Mutating a helical minibinder against a blue copper protein

The target was a blue (type 1) copper domain-containing protein from Paenibacillus, possibly just one domain of it: MDPAKFNGTTAASAPAEVKTYRIDIKEFSFGSEPLTVEAGSKVIFTNYDDMKHNAVAVDGSFASPLLAKGESYTVTLDKAGTIDYYCEPHKSFMTGQIIVK

The starting design was a minibinder of 83 residues: QNKEKVLEEIIEIVQQMITFIQKELKAGNLSRLDVEKIIAAILDILEFALKNGDYEEALKDLKALFKKIKKKVEKIKKKKKQQ

This is the structural model for those sequences.
Amino acid sequence: MDPAKFNGTTAASAPAEVKTYRIDIKEFSFGSEPLTVEAGSKVIFTNYDDMKHNAVAVDGSFASPLLAKGESYTVTLDKAGTIDYYCEPHKSFMTGQIIVK
Amino acid sequence: QNKEKVLEEIIEIVQQMITFIQKELKAGNLSRLDVEKIIAAILDILEFALKNGDYEEALKDLKALFKKIKKKVEKIKKKKKQQ
């Protein structure tokens, strides 16, 4: 690969900052509002409750392990669309939504 | 602790929760919809425990759920007193 040719794409191909978003899991909740992110963003789930929680996408695009208090799970969301997700042990009342633009 | 003791504690906490929600439904501090949601939550926790075998985690879940329900009712009682 020619280094001079690589320079010709720097302005157009400069790496965009990867945006990172946080979802704090507490009080049996992922939060009351959908989270909107850009395609390619990272989302970090962190459990602040004493009991274990996880985050599982309805469409199968991600499934975290059960997270103990203080544990985190990071997912990169590359495809635009709406992702509904839930906590397996609390599936009827712990749900959330991420909108990927 | 041994599995038999944990199961006894689960039975006790569920019984306490049922007694509490019956009382607070009658007193008007919980709606029928609230009770339906609480029952669904208890069933979610127990169903997951049966699938994965972790009854100690289920007990922790039920205790935390009960604490959350009691806090909700206390807030409602406080607002009624301020009116």

The site lay in the target's loops, taking in Glu27 and Phe28, Asp50 to Lys52, Leu66, and the run from Glu88 to Phe93. The binder faced it with its second and third helices. All structures here were computed, and effects on binding were judged from those models, with nothing measured. Each step mutated the parent sequence, meaning the best design up to that point. Mutations always refer to the binder.

The first step made Ala41→Ser and Asp44→Tyr in helix 2, and the variant was predicted to bind far worse. Ala41 had rested on the target's Phe93, while Asp44 had lain against His90 and Ser92, hydrogen bonding to Ser92 and its backbone. No reliable binding position emerged for the variant. Tyrosine was probably too bulky to replace that short carboxylate, and serine brought polarity to an aromatic contact, but either could have been responsible.

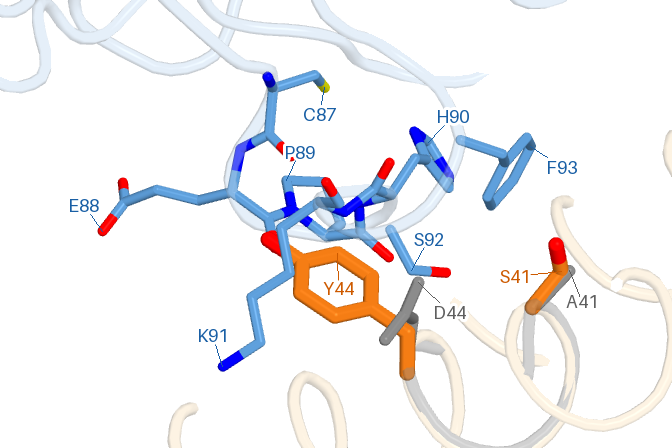
Asp44→Tyr and Ala41→Ser near the target's His90, Ser92 and Phe93, with the variant laid onto the parent's pose, old side chains gray, new ones orange and target residues blue. Only one of the repeated predictions is pictured each time, with dashes for its possible hydrogen bonds; only those that persist from model to model count as bonds in the text.

Next came Phe48→Met in helix 2 with Glu57→Asp, Asp61→Phe and Leu65→Lys in helix 3, a large predicted loss. In the parent, Phe48 had covered the target's Leu66, Glu88 and Pro89, and Glu57 had hydrogen bonded to the backbone of Lys52. Asp61 had hydrogen bonded to His90, and Leu65 had leaned on Phe28. The variant could not be placed with confidence. Plausible costs included a shorter reach at 57, a missing acceptor at 61 and a charge at a nonpolar contact at 65.

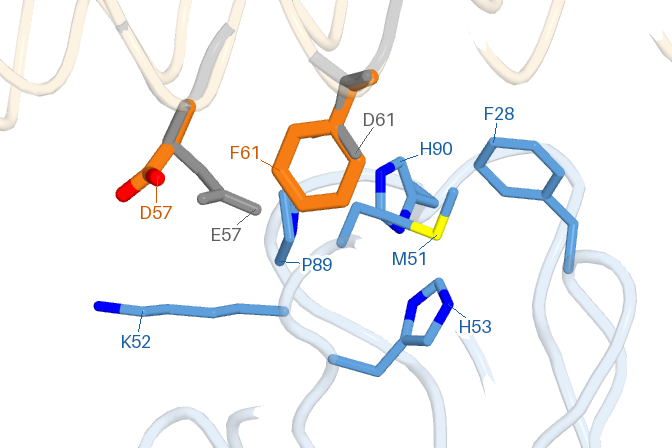
Asp61→Phe and Glu57→Asp near the target's Met51, Lys52 and His90, with the variant laid onto the parent's pose.

With Ala40→Phe and Phe48→Tyr, both in helix 2, the design was predicted to bind worse. Position 40 only grazed the target's Ser92 before and after, and Tyr48 met Leu66, Glu88 and Pro89 just as the phenylalanine had. The contacts therefore did not explain the loss. The added hydroxyl may have suited this largely nonpolar patch poorly, or the large ring at 40 may have carried its own cost.

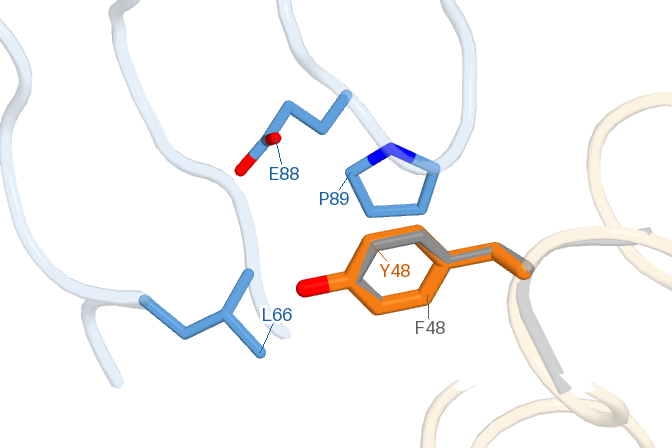
Phe48→Tyr beside the target's Leu66, Glu88 and Pro89.

Glu57→Ile and Lys60→Glu, in helix 3, brought a steep predicted loss. Glu57 had lain along the target's Met51 and Lys52, and Lys60 against Met51, but neither replacement kept a steady contact. Unchanged binder residues also lost packing: Asp44 with His90, Asp61 with Met51, and Lys68 with Phe28. Isoleucine cannot accept a hydrogen bond through its side chain, and glutamate offers less nonpolar surface than lysine, so both may have loosened the interface.

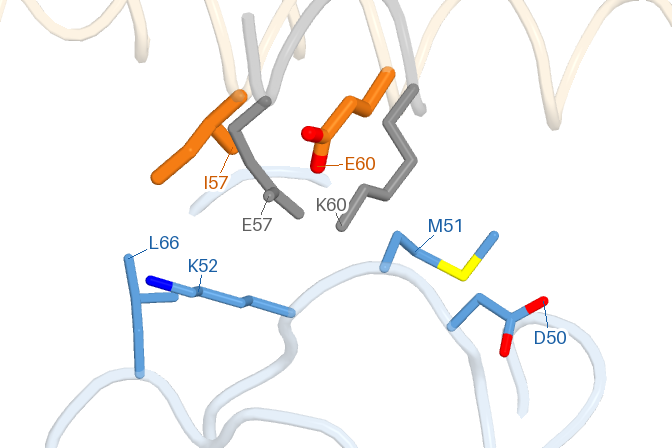
Glu57→Ile and Lys60→Glu near the target's Met51 and Lys52.

The following step paired Phe48→Tyr with Glu57→Ile, and predicted binding was much worse. The mutations altered both the ring on the target's Leu66 and Pro89 and the residue bonded to the backbone of Lys52, and the model found no dependable arrangement. Both variants carrying Ile57 had now fared very badly, which cast suspicion on it without isolating it.

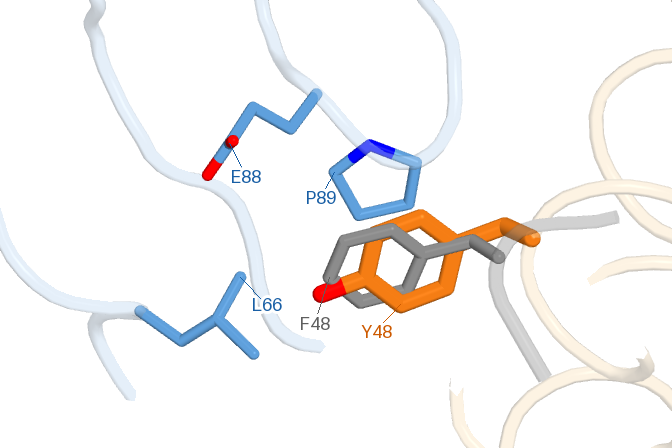
Phe48→Tyr with the target's Leu66, Glu88 and Pro89.

Ala40→Thr, Phe48→Asp, Glu57→Leu and Lys68→Ala, spread across helices 2 and 3, were together predicted to bind far worse. Ala40 had been marginal, but Lys68 had lain on the target's Phe28 and hydrogen bonded to the backbone of Glu27, beyond an alanine's reach. The complex was too uncertain to show new contacts. Aspartate at 48 would likely have traded ring packing for repulsion from the target's Glu88, and position 57 again lost its polar tip.

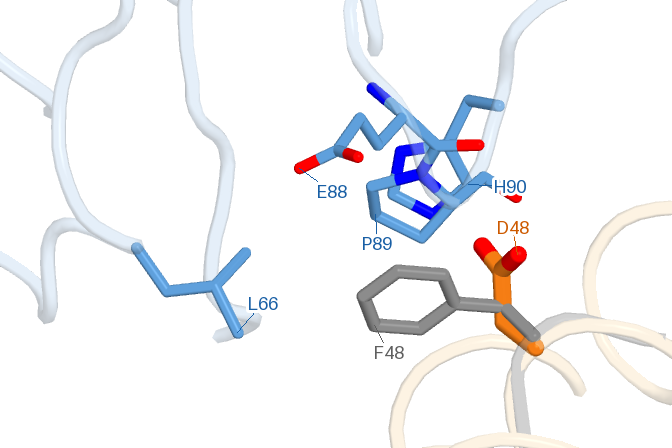
Phe48→Asp near the target's Leu66, Glu88 and Pro89, with the variant laid onto the parent's pose.

A sharp predicted loss followed Ala40→Thr and Phe48→Leu in helix 2 with Asp61→Leu and Ala64→Met in helix 3. Asp61 had sat against the target's Met51 and His90, and Ala64 against Phe28, and the variant had no trustworthy docking. Leucine matches aspartate in shape but cannot make its hydrogen bond to histidine. Methionine may have crowded Phe28, and Leu48 lacked the flat ring. Added hydrophobicity on helix 3 did not make up for what was given away.

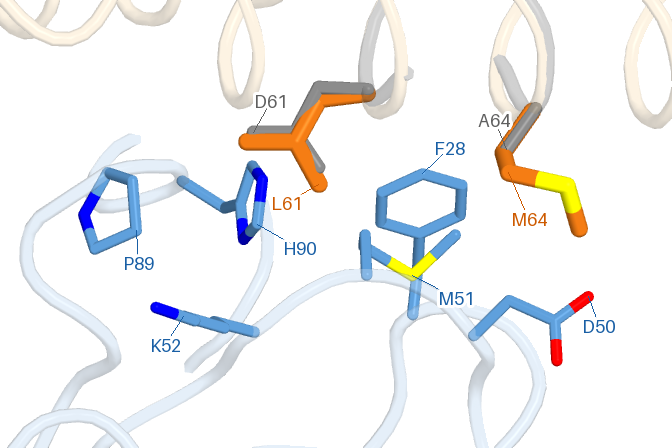
Asp61→Leu and Ala64→Met near the target's Phe28, Met51 and His90, with the variant laid onto the parent's pose.

In helix 1, Glu8→Lys, Gln22→Glu, Lys23→Glu and Glu24→Gln left predicted binding about the same. None of these positions held a steady contact with the target in either design, which was probably why rearranging their charges mattered little. The binder's Lys68 no longer lay on Phe28, at no evident cost. The starting design remained the parent sequence.

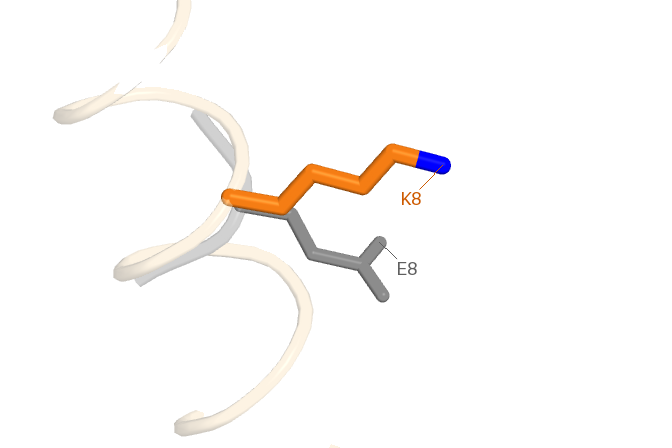
Glu8→Lys, with no target residue close enough to be drawn.

With Ile39→Tyr in helix 2 and Lys72→Glu in helix 3, the design was predicted to bind better, and it became the parent sequence. Neither position touched the target steadily before or after, so the contacts offered no explanation. An indirect effect was possible: the glutamate sat in a lysine-rich stretch of the binder, where it might have eased repulsion, and the tyrosine might have changed how the helices packed.

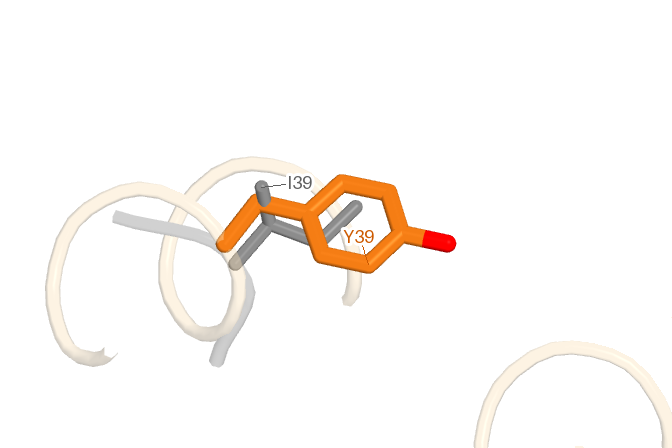
Ile39→Tyr, with no target residue near enough to appear.

Lys60→Ile and Asp61→Tyr, neighbors in helix 3, were predicted to bind far worse. The binder moved to a different pose. Ile60 left the target's Met51 and only brushed Glu27. Tyr61 gave up His90 and instead met Phe28, Asp49, Asp50 and Met51, hydrogen bonding to Asp50 and its backbone. Taken alone, the tyrosine looked well connected, but those contacts apparently could not compensate for losing the original fit.

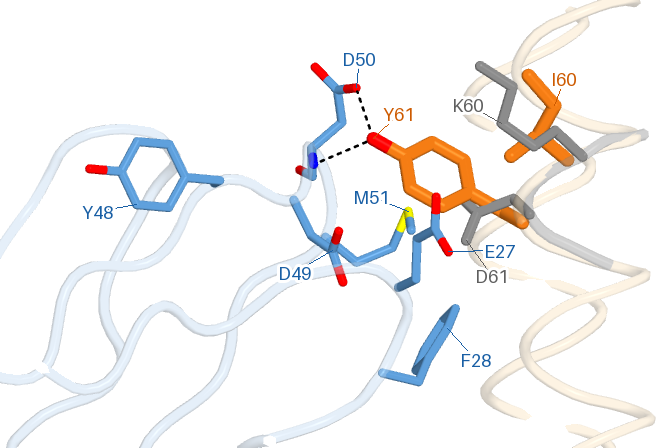
Asp61→Tyr and Lys60→Ile by the target's Glu27, Phe28, Asp50 and Met51, with the old binder laid onto the new pose.

The next step combined Ile45→Ala, Glu47→Asp and Phe48→Leu in helix 2 with Lys68→Phe in helix 3, for a heavy predicted loss. Ile45 had pressed against the target's His90, Glu47 had formed a salt bridge with Lys91, and Lys68 had lain on Phe28. The variant's placement was unresolved. Shrinking both 45 and 48 probably removed much of the nonpolar surface covering Pro89 and His90, and an aromatic partner for Phe28 did not offset the damage.

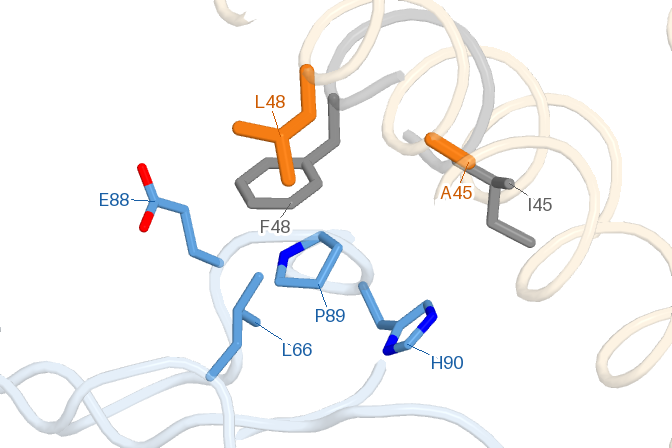
Phe48→Leu and Ile45→Ala beside the target's Leu66, Pro89 and His90.

Asp61→Lys and Ala64→Val, in helix 3, also came out much worse in predicted binding. The pose shifted. Lys61 kept the target's Met51 but lost His90, forming a salt bridge with Asp50 instead, and Val64 met Glu27 where the alanine had met Phe28. Both charge reversal and extra bulk could have displaced the helix. As with Tyr61, a new link to Asp50 seemed a poor exchange for the bond to His90.

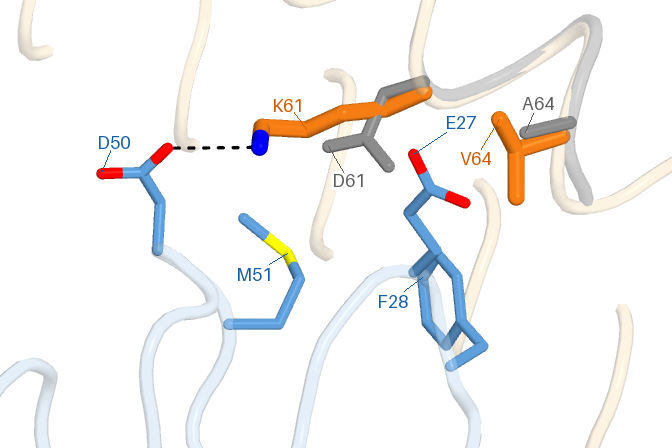
Asp61→Lys and Ala64→Val near the target's Glu27, Phe28, Asp50 and Met51, with the old binder laid onto the new pose.

For Asp44→Leu in helix 2 and Asp61→Thr in helix 3, the predicted loss was large. Both aspartates had contacted the target's His90. In this parent, Asp44 had hydrogen bonded to Ser92 and to the backbone of Lys91 and Ser92, and Asp61 to His90 itself. Without them, no convincing complex formed in the model. Leucine has no polar tip and threonine is shorter and uncharged, so the pair likely removed the polar anchors on this loop.

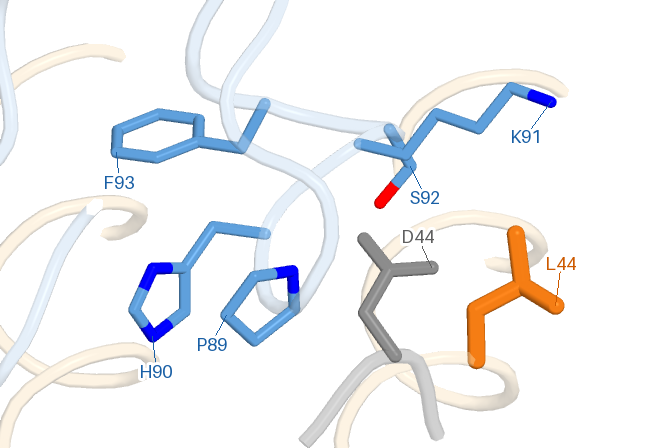
Asp44→Leu next to the target's His90, Lys91 and Ser92.

Ile45→Leu, Glu47→Gln and Lys51→Ile in helix 2, together with Lys60→Arg in helix 3, were predicted to bind far worse. The parent had salt bridges from its Glu47 to the target's Lys91 and from its Lys51 to Glu88, and the mutations removed both charges. They also reshaped the side chains lying on His90 and Met51. The binding position became uncertain, leaving open whether lost charge pairing or the seemingly conservative swaps mattered more.

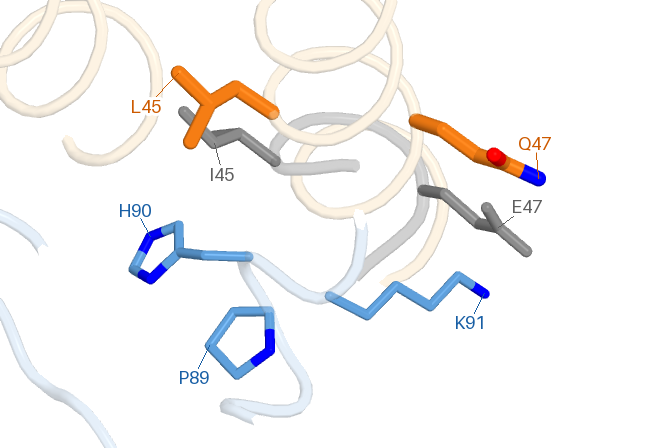
Ile45→Leu and Glu47→Gln by the target's Pro89, His90 and Lys91.

Lys5→Glu in helix 1, Ala40→Asn and Glu47→Asn in helix 2, and Lys71→Arg in helix 3 gave a predicted gain, and all were carried into the new parent sequence. Position 5 stayed clear of the target, Asn40 skimmed Ser92 as the alanine had, and Arg71 came into faint contact with Glu27. Asn47 lost the salt bridge to Lys91, so that pair was dispensable here, perhaps because exposed salt bridges compete with water. Arginine near Glu27 may have helped, but the contacts did not clearly account for the gain.

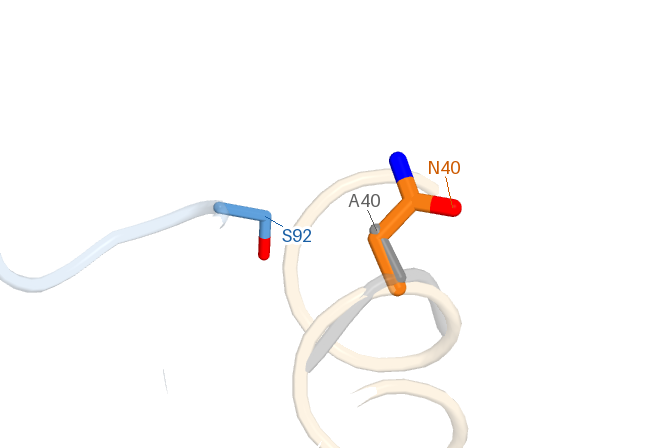
Ala40→Asn beside the target's Ser92.

Asp44→Glu and Ile45→Thr in helix 2, with Glu57→Gln and Lys60→Leu in helix 3, led to a severe predicted loss. The old side chains had held the target's His90 and Ser92 on one side and Met51 and Lys52 on the other, and the variant could not be docked reliably. Glu44 kept the charge but may have overshot Ser92, Thr45 offered less nonpolar surface, and Gln57 kept the length without the charge. Chemical similarity was not enough for this combination.

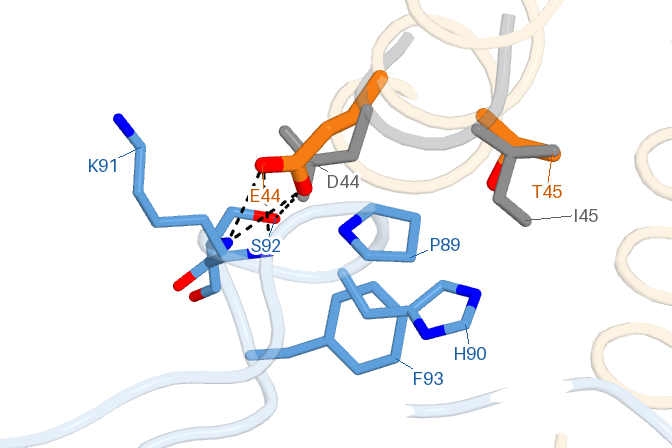
Asp44→Glu and Ile45→Thr near the target's His90 and Ser92.

With Ala41→Leu and Phe48→Tyr, in helix 2, the design was predicted to bind much worse. Leu41 reached the target's Phe28 and His90 as well as Phe93, while Tyr48 kept Glu88 and Pro89 but lost Leu66. The binder's Lys37 gained contact with Phe93, Asp44 a hydrogen bond to the Lys91 backbone, and Lys68 a salt bridge with Glu27. However, Lys60 came off Met51 and Ala64 off Phe28. The larger leucine may have wedged the surfaces apart, though Tyr48 had appeared only in poorer variants and could have shared the blame.

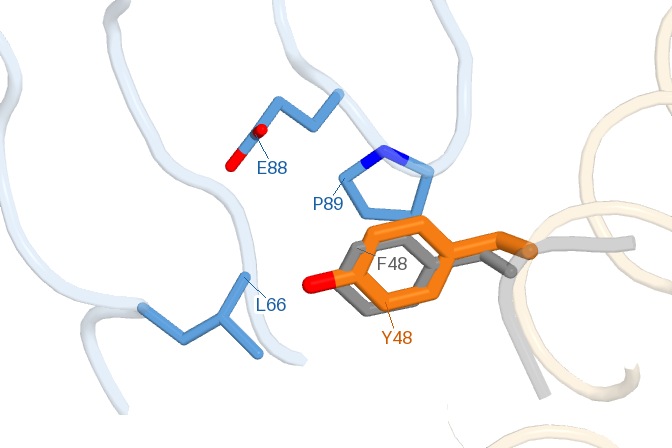
Phe48→Tyr near the target's Leu66, Glu88 and Pro89.

The best design overall carried Lys5→Glu, Ile39→Tyr, Ala40→Asn, Glu47→Asn, Lys71→Arg and Lys72→Glu. It was predicted to bind better than the start, with a confidently modelled interface. Its sequence was: QNKEEVLEEIIEIVQQMITFIQKELKAGNLSRLDVEKIYNAILDILNFALKNGDYEEALKDLKALFKKIKREVEKIKKKKKQQ

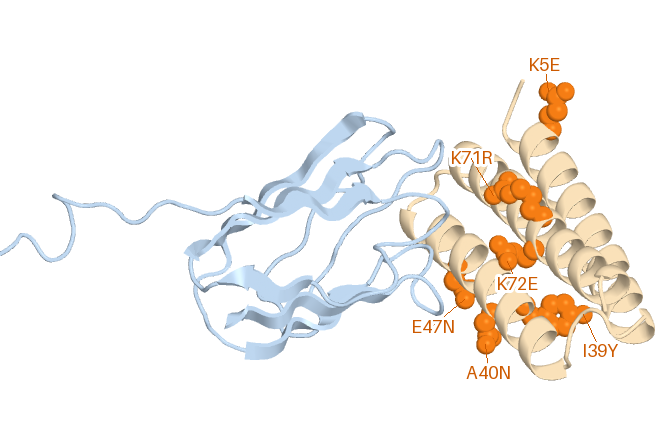
The whole final complex, with the target pale blue, the binder pale orange and the side chains that differ from the start as orange spheres.

Because mutations always came in groups, the lessons for single positions were inferences. The predictions favored short carboxylates around the target's His90: the binder's Asp44 bonding to Ser92, and Asp61 to His90 itself. They favored a long acidic Glu57 reaching the Lys52 backbone, with Lys60 lying along Met51. For nonpolar packing they favored Phe48 over Leu66 and Pro89, Ile45 on His90, and Leu65 against Phe28 and Phe93, with Lys68 resting on Phe28. Small alanines at 41 and 64 appeared to let the helices approach those two target rings closely.

The predictions disfavored hydrophobic replacements for the acidic anchors, extra bulk at the alanines, and even close relatives of the central side chains. New contacts were no guide when they came with a shifted pose or lost packing. The predicted gains came from keeping the center intact and varying the rim and the positions away from the target.